# Tuning an antibody against ribosome recycling factor

The target was bacterial ribosome recycling factor, which helps release ribosomes after translation.

Target sequence: MTEERRHQLVKQVSEKVEEARIAMRNIRQDALKDAKRMKDNKELSEDDLKRVEKEIDGLMSKMQAQIDEAFKAKEKDVLTV

Starting antibody Fv: VH: QVQLVQSGAEVKKPGASVKVSCKASGYTFTKYEMNWVRQAPGQGLEWMGLIYAKIGRTNYAQKLQGRVTMTTDTSTSTAYMELRSLRSDDTAVYYCARLEARGPGNYWGQGTLVTVSS VL: DIQMTQSPSSLSASVGDRVTITCKASQNINDDLGWYQQKPGKAPKRLIYSAYTLQSGVPSRFSGSGSGTEFTLTISNLQPEDFATYYCQQLFFPPLTFGQGTKLEIK

The site lay on the target's helices. One stretch ran from S14 to K33 and included acidic E18, hydrophobic I22 and the arginines R21, R25 and R28. Another ran from D57 to K72 and included M60, S61, D68 and F71. The heavy chain mostly met the first stretch, while the light chain spanned both.

Residues are numbered sequentially along each chain, and antibody residues are labelled heavy-chain or light-chain. All structures and binding outcomes here came from computation, not experiment.

## 1. Heavy-chain L99N

The first design, heavy-chain L99N in CDR-H3, scored about level with the start and was not kept. Leucine and asparagine both only grazed target E18, so a polar side chain of similar size changed little at the interface.

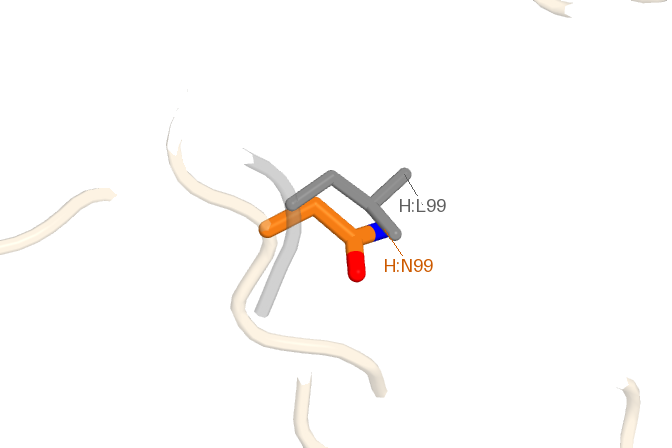
Heavy-chain L99N, with the old side chain gray and the new one orange; target residues, blue in other close-ups, are too distant to appear. Here and below, any dashes link polar atoms that lie close in one sampled model; the discussion ignores those that don't recur across predictions.

## 2. Heavy-chain R57L/N59T

Heavy-chain R57L/N59T in CDR-H2 was far inferior by the score. The arginine had hydrogen-bonded to target N26 and Q29 and formed a salt bridge with D30, while the asparagine also bonded to Q29. Disturbing both polar residues may have been too much, but no reliable pose emerged to confirm this.

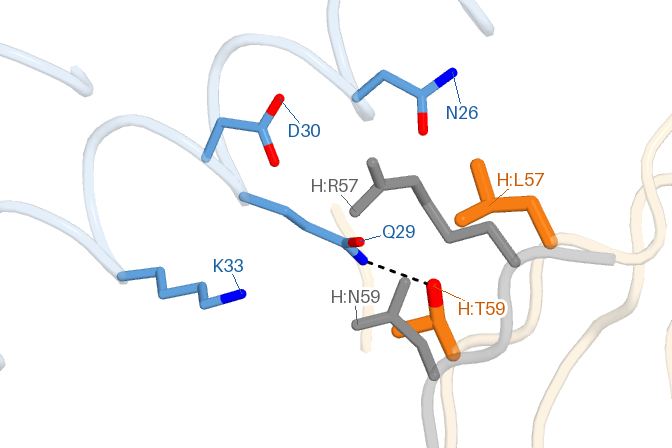
Heavy-chain R57L/N59T with target N26, Q29, D30 and K33.

## 3. Heavy-chain Y52L/R102K

With heavy-chain Y52L/R102K, the score hardly moved, and the start remained the best design so far. Leucine lay against target I22 as tyrosine had, and lysine preserved arginine's packing against target R21 and D68 and its salt bridge to D68. Each replacement apparently supplied similar chemistry: a nonpolar surface in CDR-H2 and a positive charge in CDR-H3.

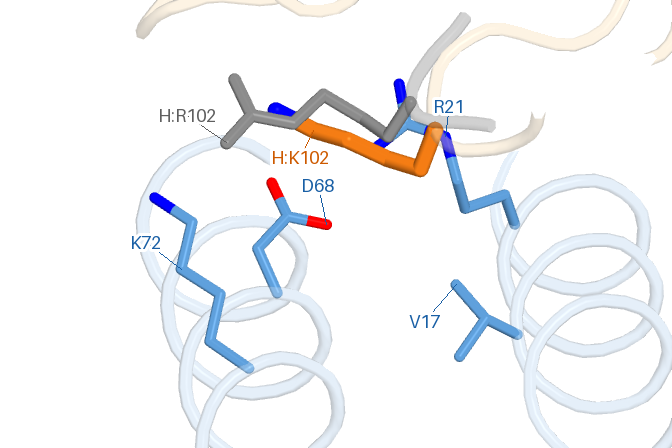
Heavy-chain R102K with target V17, R21, D68 and K72.

## 4. Light-chain N28Y/N30D

Light-chain N28Y/N30D in CDR-L1 gave a far inferior score. Both asparagines had hydrogen-bonded to target S61, and the new complex could not be modelled with confidence. Tyrosine is much bulkier, and aspartate gives up a hydrogen-bond donor while adding negative charge near target D68, so either could have hurt.

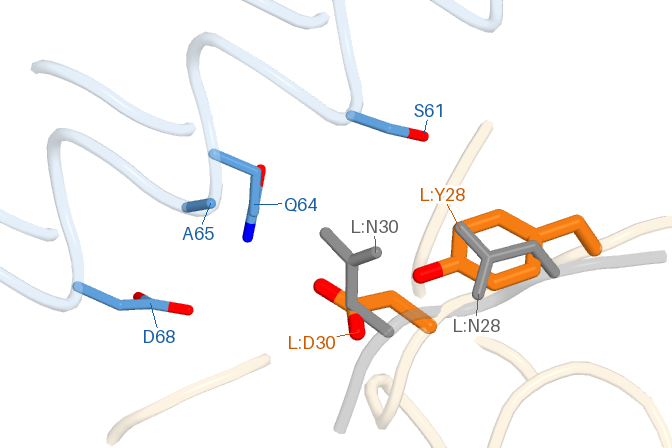
Light-chain N28Y/N30D with target S61, Q64, A65 and D68.

## 5. Heavy-chain Y52T/light-chain N28H

Heavy-chain Y52T/light-chain N28H was inferior to the start by the score. The short threonine scarcely reached target I22, where tyrosine had packed, and histidine lost asparagine's hydrogen bond to target S61. A new salt bridge from light-chain D31 to target K72 apparently did not compensate.

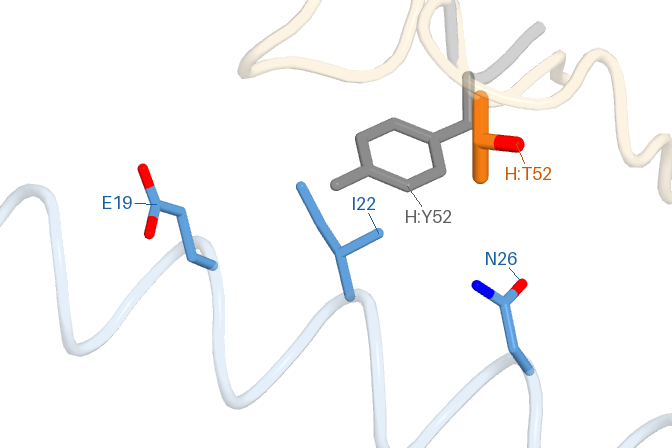
Heavy-chain Y52T with target E19, I22 and N26.

## 6. Heavy-chain L99G

On its own, heavy-chain L99G proved far inferior by the score and left the pose uncertain. Leucine's glancing contact with target E18 does not explain this. Since asparagine had been tolerated here, CDR-H3 may need a side chain at this position to hold its shape.

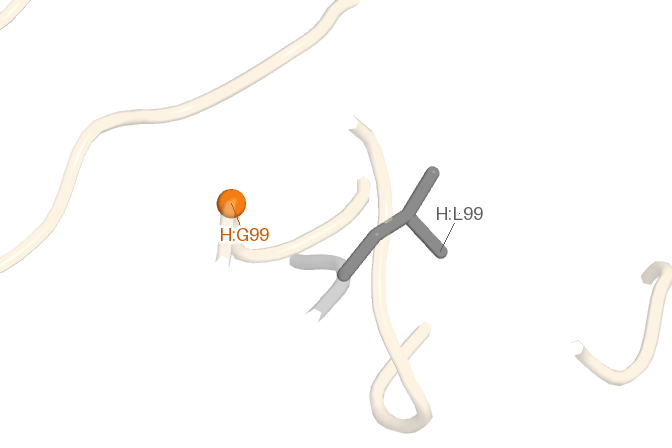
Heavy-chain L99G, with no target residue near enough to draw.

## 7. Heavy-chain R57I/light-chain N30I

The score rated heavy-chain R57I/light-chain N30I inferior to the start. The heavy-chain isoleucine still rested against target N26 and Q29, but without arginine's hydrogen bonds or its salt bridge to D30. The light-chain isoleucine exchanged hydrogen bonds to target S61 for packing against A65 and D68. Nonpolar contact seemed a poor trade on at least one of these largely polar patches.

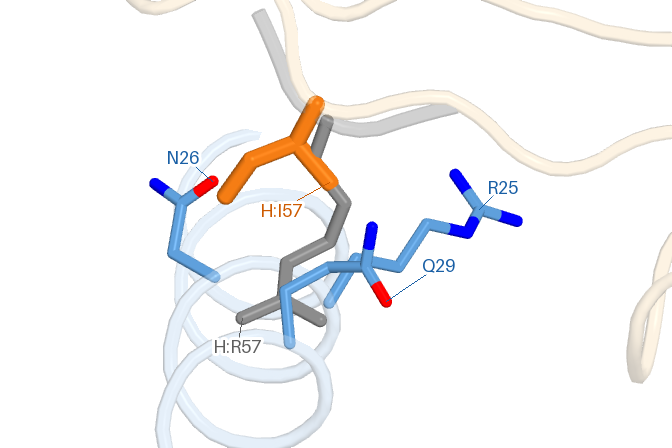
Heavy-chain R57I with target R25, N26 and Q29, the old binder overlaid on the new pose.

## 8. Heavy-chain A101P/light-chain L91D

Heavy-chain A101P/light-chain L91D came out inferior by the score, with no dependable pose. The alanine had only brushed target E18 and R21, and the leucine had bonded to target R25 through its backbone. Proline's rigidity or aspartate's charge might have unsettled a loop, but the contacts leave the cause open.

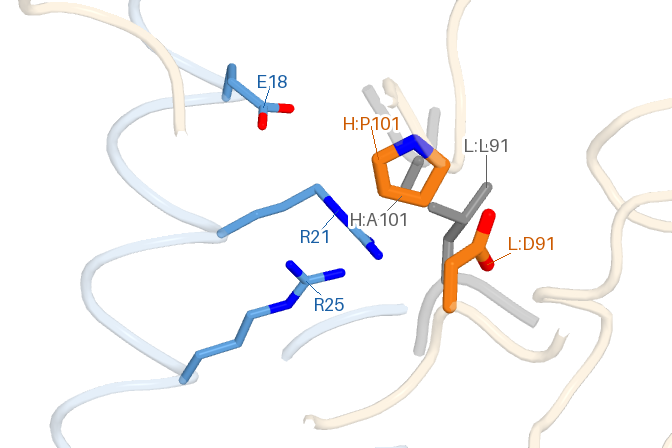
Heavy-chain A101P/light-chain L91D with target E18, R21 and R25.

## 9. Heavy-chain K31I/P104Y

Heavy-chain K31I/P104Y was superior by the score and became the best design so far. In CDR-H1, lysine had made only faint contact with target E15 and I22, whereas isoleucine packed against E15 and E19, plausibly along their nonpolar stems. In CDR-H3, proline had made no lasting contact, and tyrosine just reached target K11. The credit could not be divided, and both substitutions were carried forward.

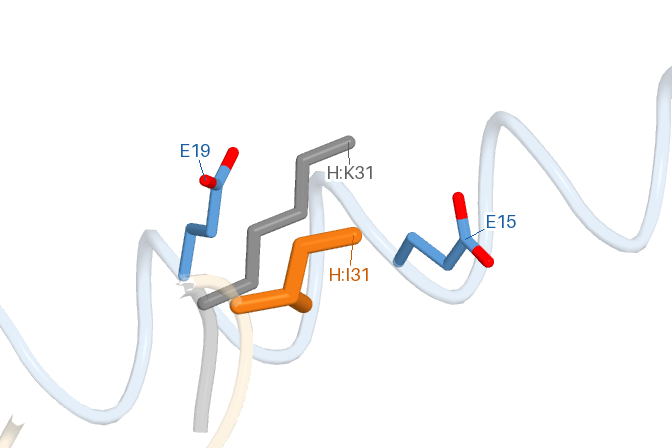
Heavy-chain K31I with target E15 and E19.

## 10. Heavy-chain E33F/light-chain D32W

Against design 9, heavy-chain E33F/light-chain D32W was far inferior by the score. Heavy-chain E33 had formed a salt bridge with target R25, and light-chain D32 another with target R21. No trustworthy pose was found, but large neutral rings cannot make those bridges, which probably contributed.

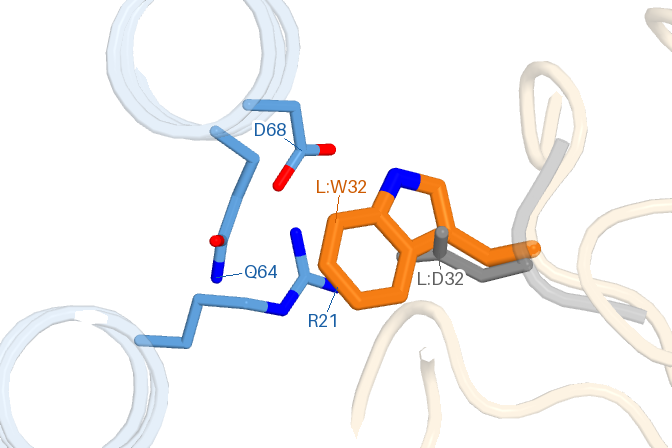
Light-chain D32W with target R21, Q64 and D68, the variant overlaid on the earlier design's pose.

## 11. Light-chain F92L

The single CDR-L3 substitution light-chain F92L earned a superior score and was carried forward. Phenylalanine had packed against target S61 and Q64, while leucine kept only Q64. Light-chain F93 now met target S61 instead of R25, and the backbone of light-chain P94 bonded to target R28. The smaller side chain may have let the loop settle more favorably, even though light-chain N28 and N30 gave up hydrogen bonds to target S61.

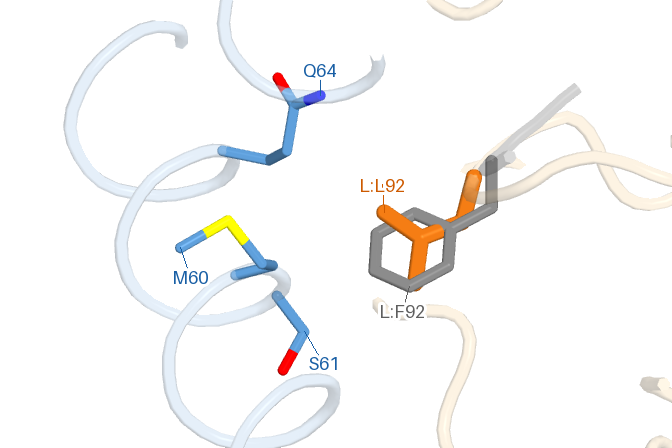
Light-chain F92L with target M60, S61 and Q64.

## 12. Heavy-chain Y52L/light-chain L92F

Heavy-chain Y52L/light-chain L92F was far inferior to design 11 by the score. The heavy-chain leucine kept contact with target I22. The restored phenylalanine returned to target S61, and the contacts that light-chain F93 and P94 had just gained disappeared. Undoing the previous substitution probably explained part of the drop, though heavy-chain Y52L, tolerated in design 3, may have added to it here.

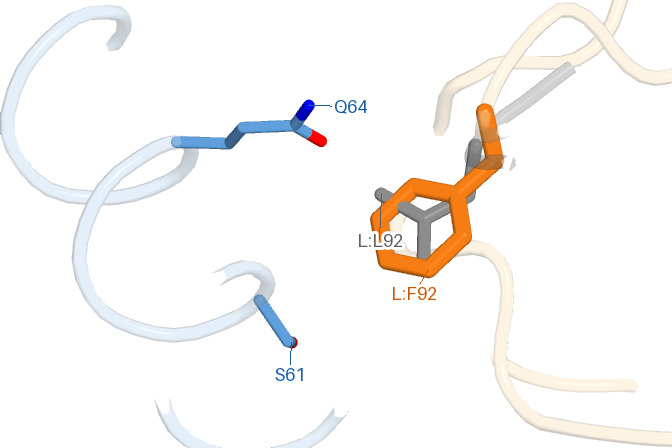
Light-chain L92F with target S61 and Q64.

## 13. Heavy-chain I31Y/light-chain N30R

A far inferior score followed heavy-chain I31Y/light-chain N30R. Isoleucine had packed against target E15, and asparagine had bonded to the backbone of target S61. The larger replacements might have crowded these spots, but the modelled complex was too uncertain to tell.

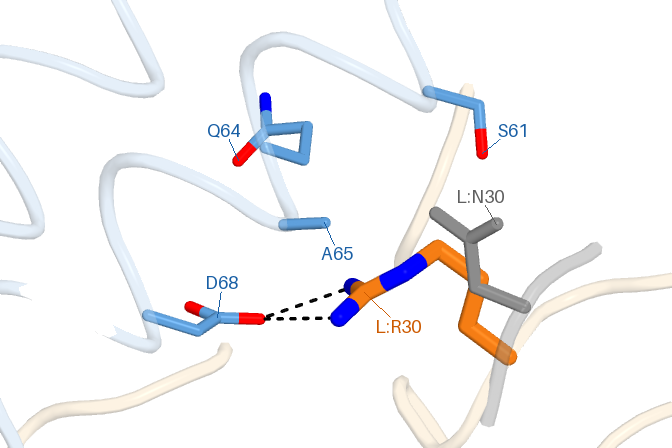
Light-chain N30R with target S61, Q64, A65 and D68.

## 14. Heavy-chain E100S/Y104F

Heavy-chain E100S/Y104F in CDR-H3 was superior by the score, replacing design 11 as the best design so far. Glutamate had held a negative charge near target E18, and serine offered a hydrogen bond instead. Tyrosine had lacked a stable contact, whereas phenylalanine nestled against target S14, V17 and F71. Relieving repulsion and covering a largely hydrophobic patch could both have helped, although neither substitution was tested alone.

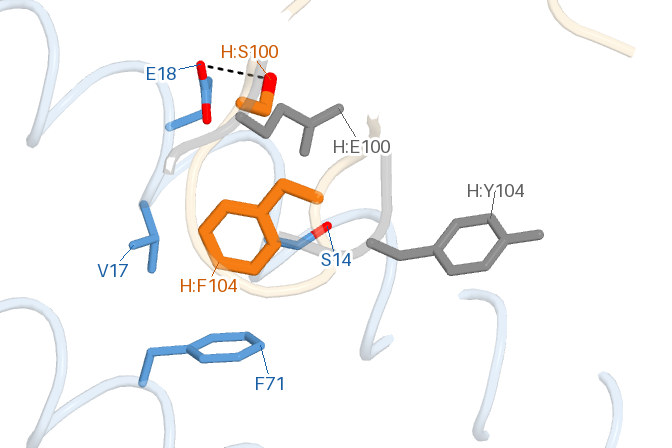
Heavy-chain E100S/Y104F with target S14, V17, E18 and F71.

## 15. Heavy-chain S100N/light-chain P94Q

By the score, heavy-chain S100N/light-chain P94Q was far inferior to design 14. Asparagine touched target E18 without serine's hydrogen bond. Glutamine still lay against target R25 but lost proline's backbone bond to R28. Heavy-chain F104 also slid from target S14 and V17 toward V10 and K11, suggesting that the disturbance spread beyond the substituted residues.

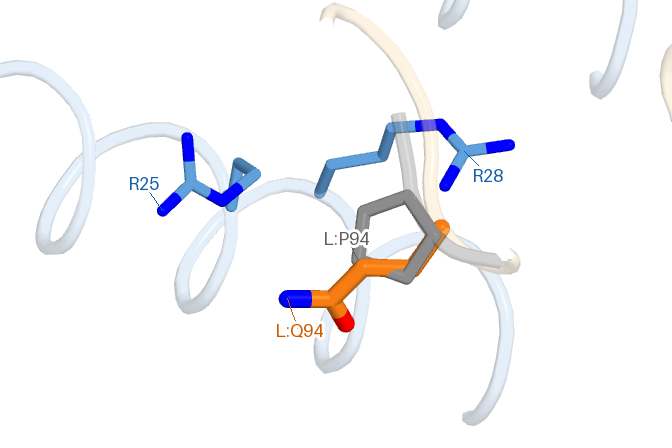
Light-chain P94Q with target R25 and R28.

## 16. Heavy-chain Y32N/R102Y

Heavy-chain Y32N/R102Y produced an inferior score. Asparagine lost the old tyrosine's packing against target E18. The new tyrosine spread across target V17, R21, D68 and F71, replacing arginine's salt bridge to D68 with a hydrogen bond. Meanwhile, heavy-chain F104 lost target V17 and F71, so the two rings may have competed for one patch.

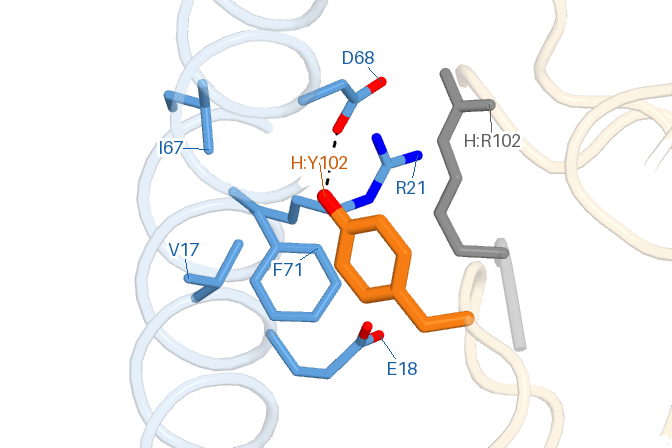
Heavy-chain R102Y with target V17, R21, D68 and F71.

## 17. Heavy-chain R57S

Heavy-chain R57S was comparable to design 14 by the score and was not adopted. Serine kept a hydrogen bond to target N26 but gave up arginine's links to Q29 and D30. Elsewhere, heavy-chain N59 bonded to target Q29, and heavy-chain K54 formed a salt bridge with target E19. Arginine thus seemed dispensable when other polar contacts filled in.

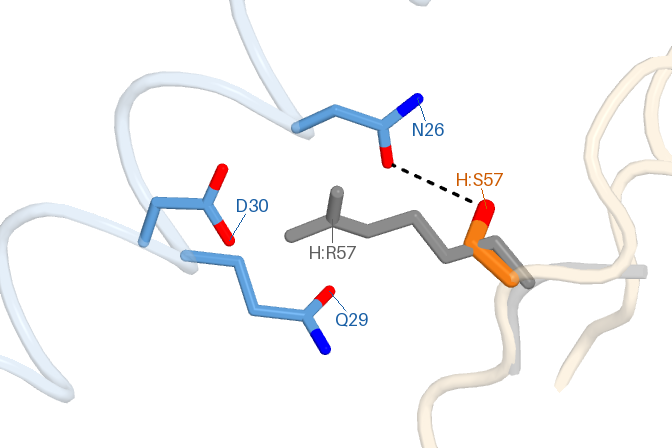
Heavy-chain R57S with target N26, Q29 and D30.

## 18. Heavy-chain Y32K/light-chain F93D

Heavy-chain Y32K/light-chain F93D was far inferior by the score. Both new residues made salt bridges, lysine with target E18 and aspartate with target R28. However, phenylalanine's packing against target D57, M60 and S61 vanished, as did the hydrogen bond from heavy-chain S100 to target E18. The added charge pairs apparently could not repay those losses.

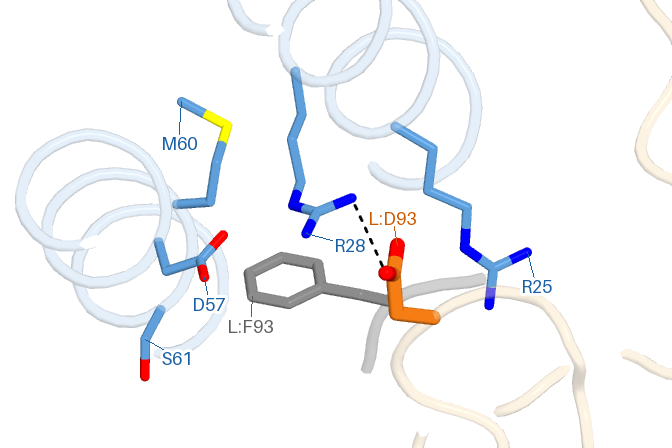
Light-chain F93D with target R25, R28, D57, M60 and S61.

## The final design

Design 14 was the best overall, far superior to the start by the score and with a confidently predicted interface. It combined heavy-chain K31I/E100S/P104F with light-chain F92L.

Final sequence: VH: QVQLVQSGAEVKKPGASVKVSCKASGYTFTIYEMNWVRQAPGQGLEWMGLIYAKIGRTNYAQKLQGRVTMTTDTSTSTAYMELRSLRSDDTAVYYCARLSARGFGNYWGQGTLVTVSS VL: DIQMTQSPSSLSASVGDRVTITCKASQNINDDLGWYQQKPGKAPKRLIYSAYTLQSGVPSRFSGSGSGTEFTLTISNLQPEDFATYYCQQLLFPPLTFGQGTKLEIK

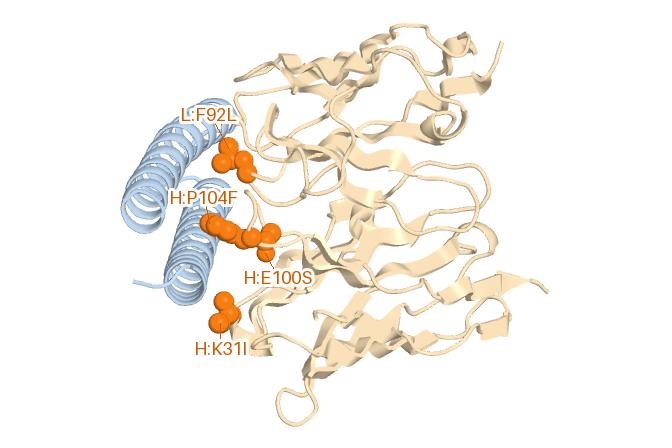
The final complex, with the target pale blue, the antibody pale orange and side chains that differ from the start as orange spheres.

## What this target wants from a binder

The predictions favored hydrophobic side chains in particular places: heavy-chain I31 against target E15 and E19, heavy-chain F104 on target V17 and F71, and light-chain F93 around target M60. Heavy-chain Y32 and Y52 supplied further packing against target E18 and I22. The preference for leucine over phenylalanine at light-chain 92 was the only gain traced to a single substitution.

The favored designs also matched the target's charges, with heavy-chain E33 facing target R25, light-chain D32 facing target R21, and a basic residue at heavy-chain 102 facing target D68. Near target E18, the best design used a small neutral hydrogen-bond partner, heavy-chain S100. Heavy-chain 57 accepted arginine or serine, both able to bond to target N26, while light-chain N30 and P94 held backbone-mediated hydrogen bonds with target S61 and R28.

The predictions argued against glycine at heavy-chain 99. With less certainty, because the substitutions came in pairs, they also disfavored replacing polar contacts with hydrophobic ones, enlarging the CDR-L1 asparagines, adding a rival ring beside heavy-chain F104, and trading broad aromatic packing for salt bridges.